# Fitting an antibody to the surface of RemB

How does an antibody hold a surface where oily side chains sit among charged and polar ones? Covering the oily groups is usually rewarding, but every polar group that loses its water needs a new partner. That is the problem posed by this site on RemB, an extracellular matrix regulator from Bacillus.

The target sequence, possibly one domain of the protein: MYISIGGDQVVKAKDLLAVLDCQTVKNSSSVQEFLGKWPVKPIQIGTDTCKSIVVTANHIYFSPLSSSTLIKRSKRGPLYD

The starting antibody Fv: VH: QVQLVQSGAEVKKPGSSVKVSCKASGGIENYQKLSWVRQAPGQGLEWMGWIAPIFGDTNYAQKFQGRVIITADESSNTAYMELNSLKSEDTAVYYCAKPDYDSPNNYDWLTSLVFGIWGQGTMVTVSS VL: DIVLTQTPLSLPVSLGDQASISCRSSQSLVDSDGNNLLHWYLQKPGQSPKLLIYKASNRASGVPDRFSGSGSGTDFTLKISRVEAEDLGVYFCSQDINYKTATFGAGTKLELK

In silico complex, binder last:
Amino acid sequence: MYISIGGDQVVKAKDLLAVLDCQTVKNSSSVQEFLGKWPVKPIQIGTDTCKSIVVTANHIYFSPLSSSTLIKRSKRGPLYD
Amino acid sequence: QVQLVQSGAEVKKPGSSVKVSCKASGGIENYQKLSWVRQAPGQGLEWMGWIAPIFGDTNYAQKFQGRVIITADESSNTAYMELNSLKSEDTAVYYCAKPDYDSPNNYDWLTSLVFGIWGQGTMVTVSS
Amino acid sequence: DIVLTQTPLSLPVSLGDQASISCRSSQSLVDSDGNNLLHWYLQKPGQSPKLLIYKASNRASGVPDRFSGSGSGTDFTLKISRVEAEDLGVYFCSQDINYKTATFGAGTKLELK
């Protein structure tokens, strides 16, 4: 199952490790330090202001979609499969 | 690669304000911190503050808190530094600077204040 | 309020000399991963600063291997094994250990005798 995370970008639901709210991350220096040391360069989706950060097994994405929107999409059933 | 191109030199009177622009050409990552650094004639480098446009977040050196405003316009890839209540000691070259995350060993893409890319500098002269 | 103290403030050399510049921090610059967040820049006359060394010992892209950085904690050294004319200028150290602010040393002018 694939989840659209903004623009034309999709990720596999099974690869989704975390969805972080950008305002929460903005207010936490310890989370920013952890994310900033991630070994893989992040991918910015479009030019819009960040609403969520999508952490997968392979990449970190800056998404213009809210964390609540992405969480709802990740809970869709396997009926597509 | 990313190049930072700044606005031209300015001559200002004490008590006025200046707004210097810094345009990024090529690709830019909005999650990176873009800093402003100044250098008075014959003096060292002084960090003023940064903006992280992806978060809409700023941080200023204590010395400049209340006088400096750093903003960004994402549609034009341009950052601005405004310094208010100018004094003669604010006469300096003002640089914008940011990390260069195209380096293979640069893991601090979010938090780093390591300045791999610099603008050409903008001379601001404050005189009566 | 992290202070970086550079010595010497002026370093006269002849071309081909080895040069050594010290940067001492008022606080440890070691982060939680063991990295030393101390960086070196060269500013040639009339130019913007240019990054030479990041995280104490890593050469930036395009920087010749005659430049080397060393040290940890509070004491750091930049060495130039054989000074060339293009190496003349002012060297600055900087730090960003708290991930929120940066400070610079006062600079070391490398100049011909």

All structures and binding effects here are model predictions, and experiments might show something different. The prefixes H: and L: mark the antibody's heavy and light chains, numbered sequentially, while RemB residues have no prefix. Each candidate is compared with its parent, the best design so far, and its substitutions carry forward only if it becomes the new parent.

## Around Lys41 and Gln44

What does H:A52K + H:D102N do to the starting design? It is predicted to impair binding. In the parent, H:Asp102 of CDR-H3 forms a salt bridge with Lys41, while H:Ala52 of CDR-H2 has no lasting contact. The candidate cannot be placed reliably, so either the lost negative charge or the long new lysine could be responsible.

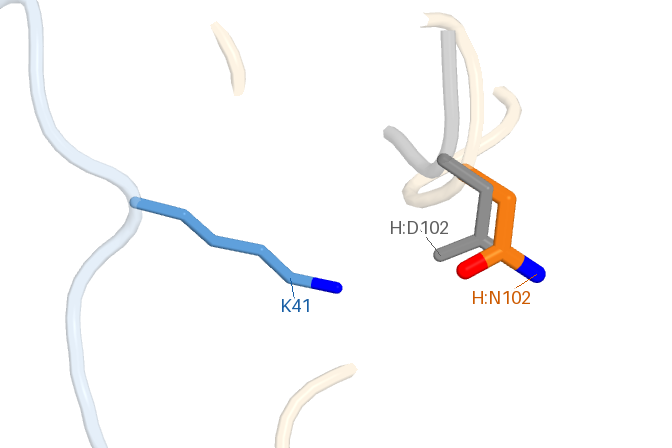
H:D102N near Lys41, laid onto the parent's pose, with the old side chain gray, the new one orange and the target's residues blue. Here and below, any dashes link polar atoms that lie close in one sampled model; only those that persist from model to model count as bonds in the text.

How does H:N30Y + L:Y99H fare? This candidate is predicted to bind better and becomes the parent. In CDR-H1, H:Tyr30 keeps the backbone hydrogen bond to Gln44 and adds packing against Gln44 and Thr47. In CDR-L3, L:His99 still rests against Glu33 but lacks the tyrosine's hydrogen bond to Lys37. The broad ring of H:Tyr30 plausibly helps by covering more surface, though neither substitution is tested alone.

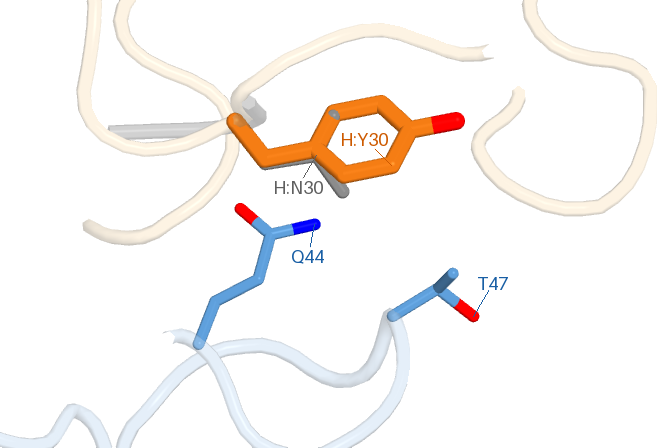
H:N30Y beside the target's Gln44 and Thr47.

## CDR-H2 and the patch around Phe62

What happens with H:F55N + H:L110N? Predicted binding is far worse, and no dependable pose emerges. The parent's H:Phe55 nestles against Val25, Lys26, Cys50, Ile53 and Phe62, while H:Leu110 of CDR-H3 covers Gln32, Leu35, Gly36 and Phe62. Small, polar asparagines are probably a poor match for so much nonpolar surface.

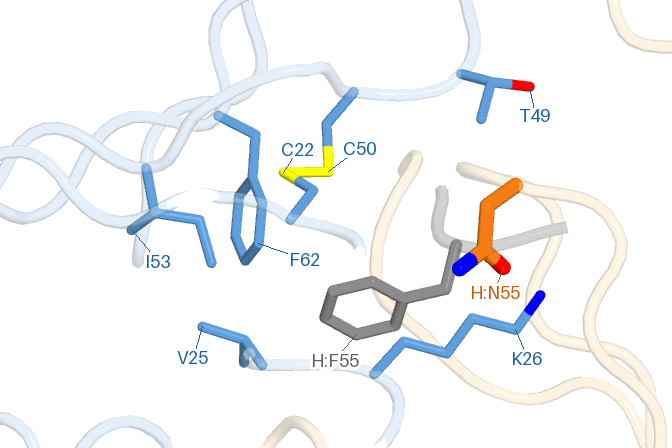
H:F55N laid onto the parent's pose, among target residues including Val25, Lys26, Cys50, Ile53 and Phe62.

What about H:Y30V + H:F55Y + H:D102N? The combination is computed to be strongly unfavorable, and its geometry is uncertain. Valine removes the ring that lies on Gln44 and Thr47, and tyrosine brings a hydroxyl into the largely oily surroundings of H:Phe55. Either could be costly. H:Asp102 has no regular partner in this parent.

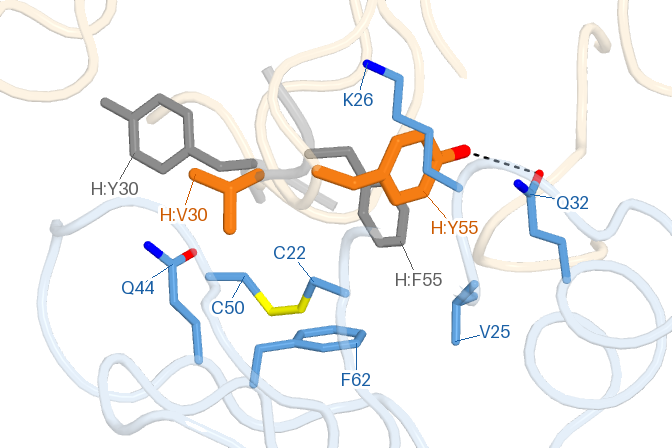
H:F55Y and H:Y30V, with target residues including Val25, Gln44, Cys50 and Phe62.

How does CDR-H2 respond to H:F55G + H:D57N? The pair is predicted to impair binding severely, leaving no trustworthy pose. Glycine deletes the phenylalanine side chain and loosens the backbone, while asparagine neutralizes H:Asp57, which lies against the positive Lys26. Lost packing is a likely cause, perhaps compounded by weaker charge attraction.

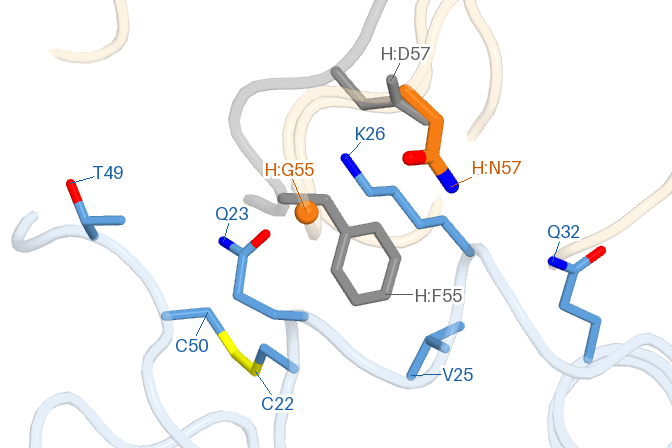
H:F55G and H:D57N near the target's Cys22, Val25, Lys26 and Cys50.

## CDR-H3, CDR-L1 and the helix bearing Lys37

Where does H:P99G + H:D102N lead? The candidate is predicted to bind worse. Neither CDR-H3 position holds on to RemB before or after, so direct contacts do not explain this. Elsewhere, H:Phe55 loses Cys50 and Phe62, and H:Trp109 trades Val40 for new contacts with Leu35 and Gly36. Replacing rigid proline with flexible glycine may change how the loop sits.

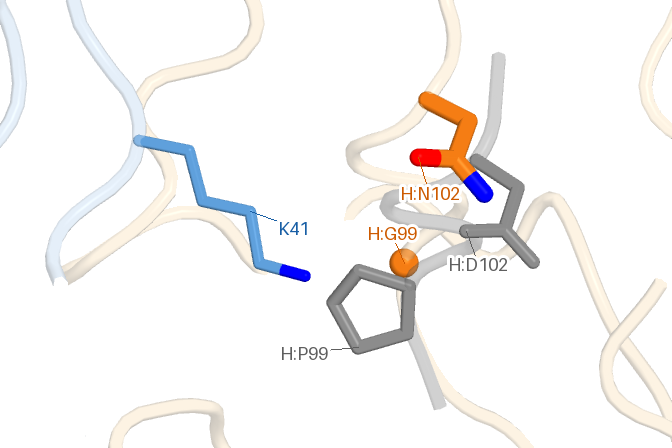
H:D102N and H:P99G, shown with the target's Lys41.

What comes of H:I28A + H:G56A + H:D108N? Predicted binding is about the same, so the parent stays. H:Ala28 in CDR-H1 loses a backbone hydrogen bond to Gln44, and H:Ala56 in CDR-H2 only grazes Lys26 and Thr49, as the glycine does. Where H:Asp108 leans on Lys37, H:Asn108 meets Gly36 and hydrogen bonds to the Glu33 backbone. Gains and losses may cancel.

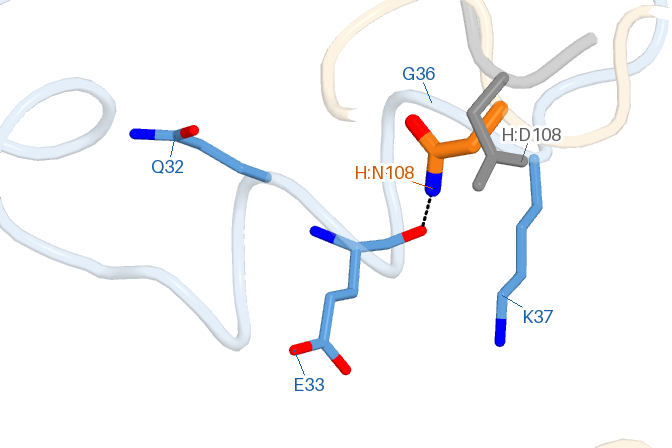
H:D108N beside the target's Gln32, Glu33, Gly36 and Lys37.

And H:D108L + L:S32P? This pair is computed to be highly unfavorable, with no clear bound arrangement. In the parent, H:Asp108 sits against Lys37, which L:Ser32 of CDR-L1 merely brushes. Leucine removes a negative charge beside that lysine, and proline restricts the light-chain backbone. Either might upset this polar part of the interface.

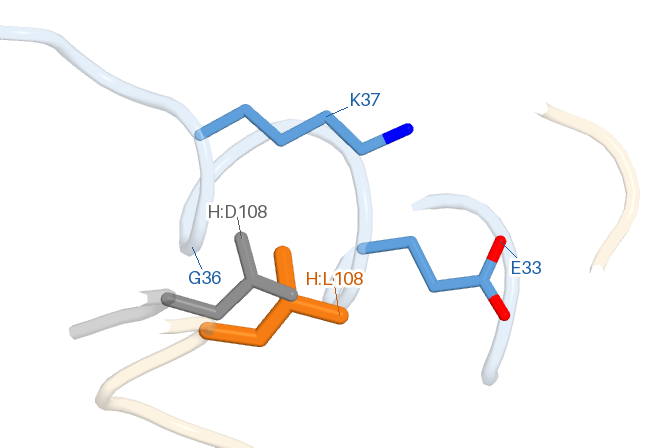
H:D108L with the target's Glu33, Gly36 and Lys37.

What is the effect of H:Y101P + L:D31Q? It is predicted to improve binding, and both substitutions carry forward. H:Tyr101 lies against Lys41, whereas H:Pro101 makes a backbone hydrogen bond to it. L:Gln31 replaces a salt bridge to Lys37 with a hydrogen bond, and H:Asp108 now forms its own salt bridge there. Proline may steady CDR-H3 in a useful shape while Lys37 keeps a charged partner.

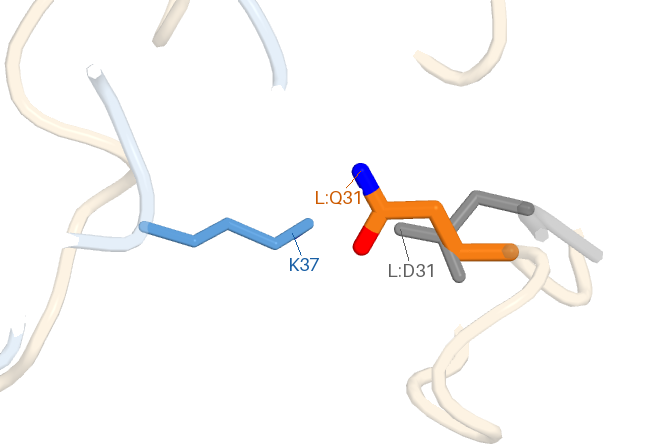
L:D31Q beside the target's Lys37.

How does H:N106M + L:Q31E compare? Computed binding is essentially unchanged, and the parent is kept. L:Glu31 turns the hydrogen bond to Lys37 back into a salt bridge, but L:His99 loses a hydrogen bond to Glu33. Neither H:Asn106 nor its replacement in CDR-H3 engages the target consistently. With acidic partners already nearby, Lys37 may gain little from another.

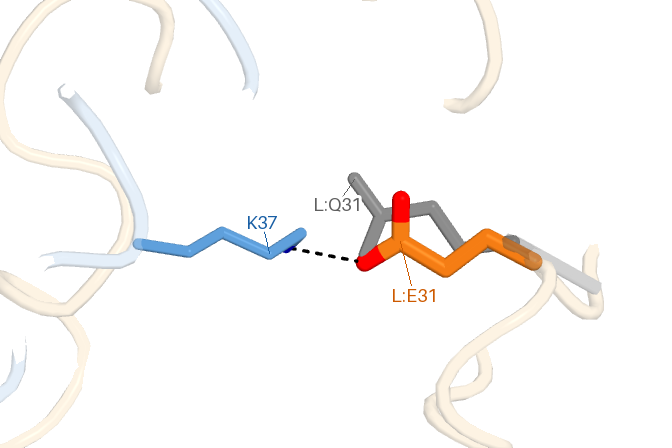
L:Q31E beside the target's Lys37.

## Across the heavy-chain loops, from Lys41 to Phe62

What follows from H:Y31F + H:D108N + L:D33E? The set is computed to be favorable and becomes the parent. Without the hydroxyl, H:Phe31 in CDR-H1 keeps Pro42 and Phe62 and exchanges Gln44 for Lys41. H:Asn108 gives up the Lys37 salt bridge, instead touching Gly36 and hydrogen bonding to the Glu33 backbone. L:Glu33 maintains its own bridge to Lys37, despite approaching the like charge of the target's Glu33.

H:Phe55 also regains contact with Phe62, so closer aromatic packing may contribute. H:D108N appears earlier in a neutral combination, a further reason not to credit it alone.

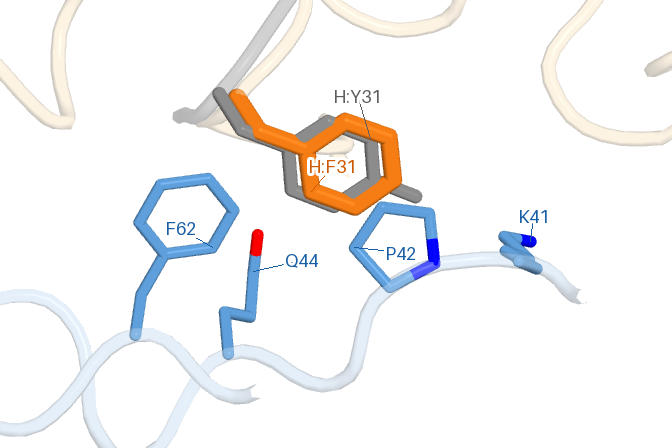
H:Y31F among the target's Lys41, Pro42, Gln44 and Phe62.

What does H:I54Y + H:P101Y bring? The candidate is predicted to bind much worse. In CDR-H2, H:Tyr54 retains the isoleucine's contacts with Cys50 and Phe62, reaches Gln44 and Thr49, and hydrogen bonds to the Phe62 backbone. H:Tyr101 lies on Lys41 and Pro42 but lacks the proline's backbone bond. Meanwhile, H:Tyr30 loses Thr47, H:Phe31 loses Lys41, and H:Trp109 loses its hydrogen bond to Trp38. The larger rings may win contacts at their neighbors' expense.

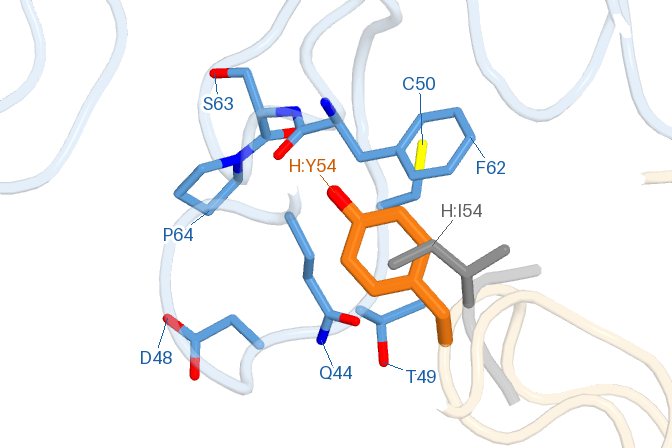
H:I54Y with target residues including Gln44, Thr49, Cys50 and Phe62.

How does CDR-H3 take H:D102E + H:Y107M? The pair is predicted to impair binding. Local contacts reveal little, since either acid forms a salt bridge with Lys41, and H:Met107 skims Gly36 just as the tyrosine does. However, H:Pro101 loses its bond to Lys41 and H:Phe55 parts from Phe62, which suggests an indirect cost.

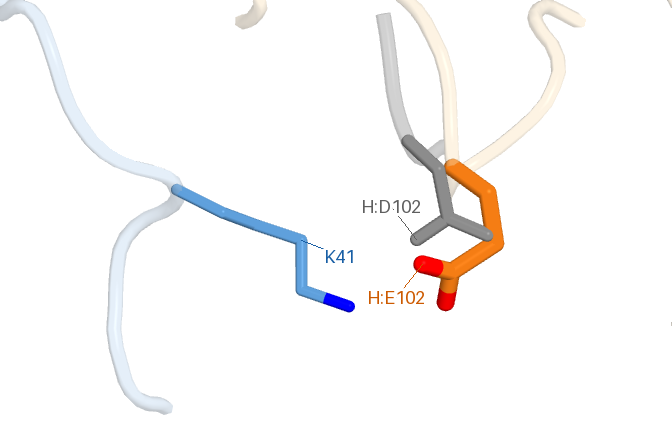
H:D102E beside the target's Lys41.

What happens with H:Y30S + H:F55N + H:L110Y? Computed binding is far worse, and the candidate has no convincing placement. Serine removes the ring over Gln44 and Thr47, asparagine puts an amide at the oily patch, and tyrosine adds bulk where H:Leu110 meets Leu35 and Phe62. The result fits a need for H:Phe55, although that residue is never changed alone.

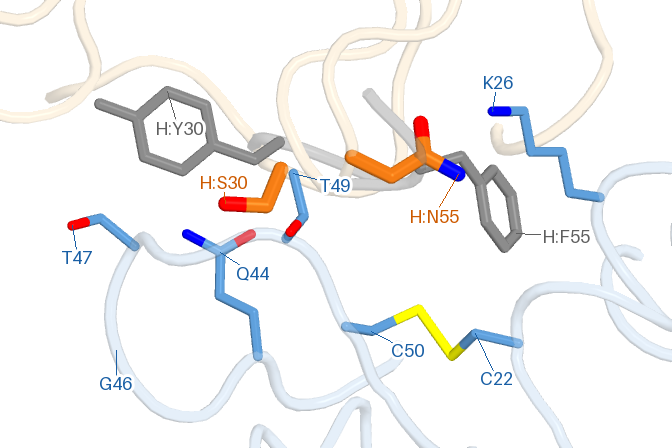
H:F55N and H:Y30S laid onto the parent's pose, near the target's Lys26, Gln44, Thr47 and Cys50.

What about H:I54V + H:N108M? It is computed to be very unfavorable. H:Val54 still touches Cys50 and Phe62, but the backbone-to-backbone hydrogen bond with Cys50 is gone, and neighboring H:Phe55 loses both residues. H:Met108 rests on Lys37 in place of the asparagine's contacts with Glu33 and Gly36. A slightly shorter side chain may reseat CDR-H2, though the lost bond to Glu33 could matter too.

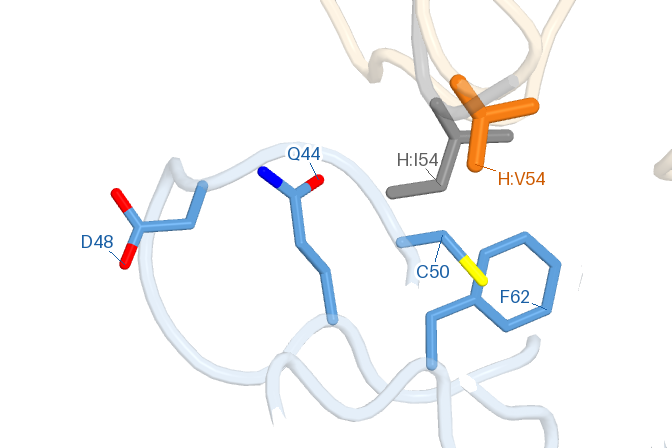
H:I54V with the target's Gln44, Asp48, Cys50 and Phe62.

How does H:F31L + H:D57L turn out? It is predicted to bind far worse, with a pose too uncertain to interpret. Leucine lacks the flat ring that H:Phe31 presents to Lys41, Pro42 and Phe62, and also the charge that H:Asp57 holds near Lys26. Being oily is probably not enough where shape or charge is needed.

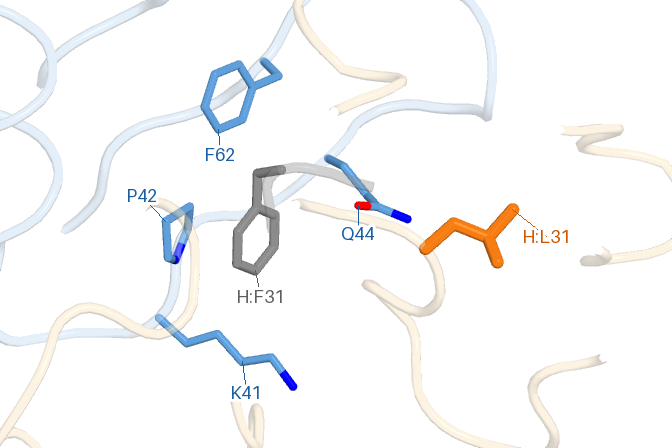
H:F31L laid onto the parent's pose, among the target's Lys41, Pro42, Gln44 and Phe62.

## The whole interface

The best design overall carries H:N30Y + H:Y31F + H:Y101P + H:D108N + L:D31Q + L:D33E + L:Y99H. It is predicted to bind far better than the start, with moderate confidence in the modelled interface.

Its sequence: VH: QVQLVQSGAEVKKPGSSVKVSCKASGGIEYFQKLSWVRQAPGQGLEWMGWIAPIFGDTNYAQKFQGRVIITADESSNTAYMELNSLKSEDTAVYYCAKPDPDSPNNYNWLTSLVFGIWGQGTMVTVSS VL: DIVLTQTPLSLPVSLGDQASISCRSSQSLVQSEGNNLLHWYLQKPGQSPKLLIYKASNRASGVPDRFSGSGSGTDFTLKISRVEAEDLGVYFCSQDINHKTATFGAGTKLELK

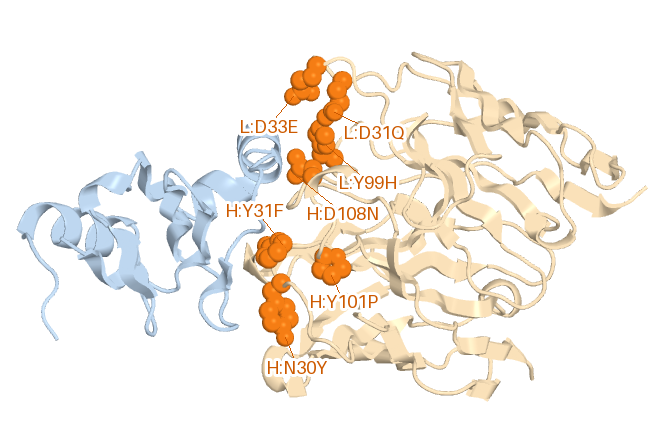
The final complex, with RemB pale blue, the antibody pale orange and the side chains that differ from the start as orange spheres.

The predictions favor a closely fitted nonpolar center around Phe62, built from aromatic H:Phe31 and H:Phe55 and aliphatic H:Ile54 and H:Leu110. Beside it, H:Trp109 spans Gly36 and Val40 through Pro42, and H:Tyr30 covers Gln44 and Thr47. Hydrogen bonds involving the backbone appear to keep the loops aligned, linking H:Ile54 to Cys50, H:Pro101 to Lys41, H:Asn108 to Glu33, and H:Trp109 to Gly36 and Trp38.

Around that center, they favor acidic partners for the lysines: H:Glu29 and H:Asp102 for Lys41, L:Glu33 for Lys37, and H:Asp57 near Lys26. Polar L:Gln31 and L:His99 face the target's Glu33.

Because the substitutions come in groups, each rule is an inference. Still, the predictions argue against smaller or more polar replacements for H:Phe55, against resizing H:Ile54, and against oily side chains in place of H:Asn108. They favor additions that leave the central packing and backbone hydrogen bonds largely intact.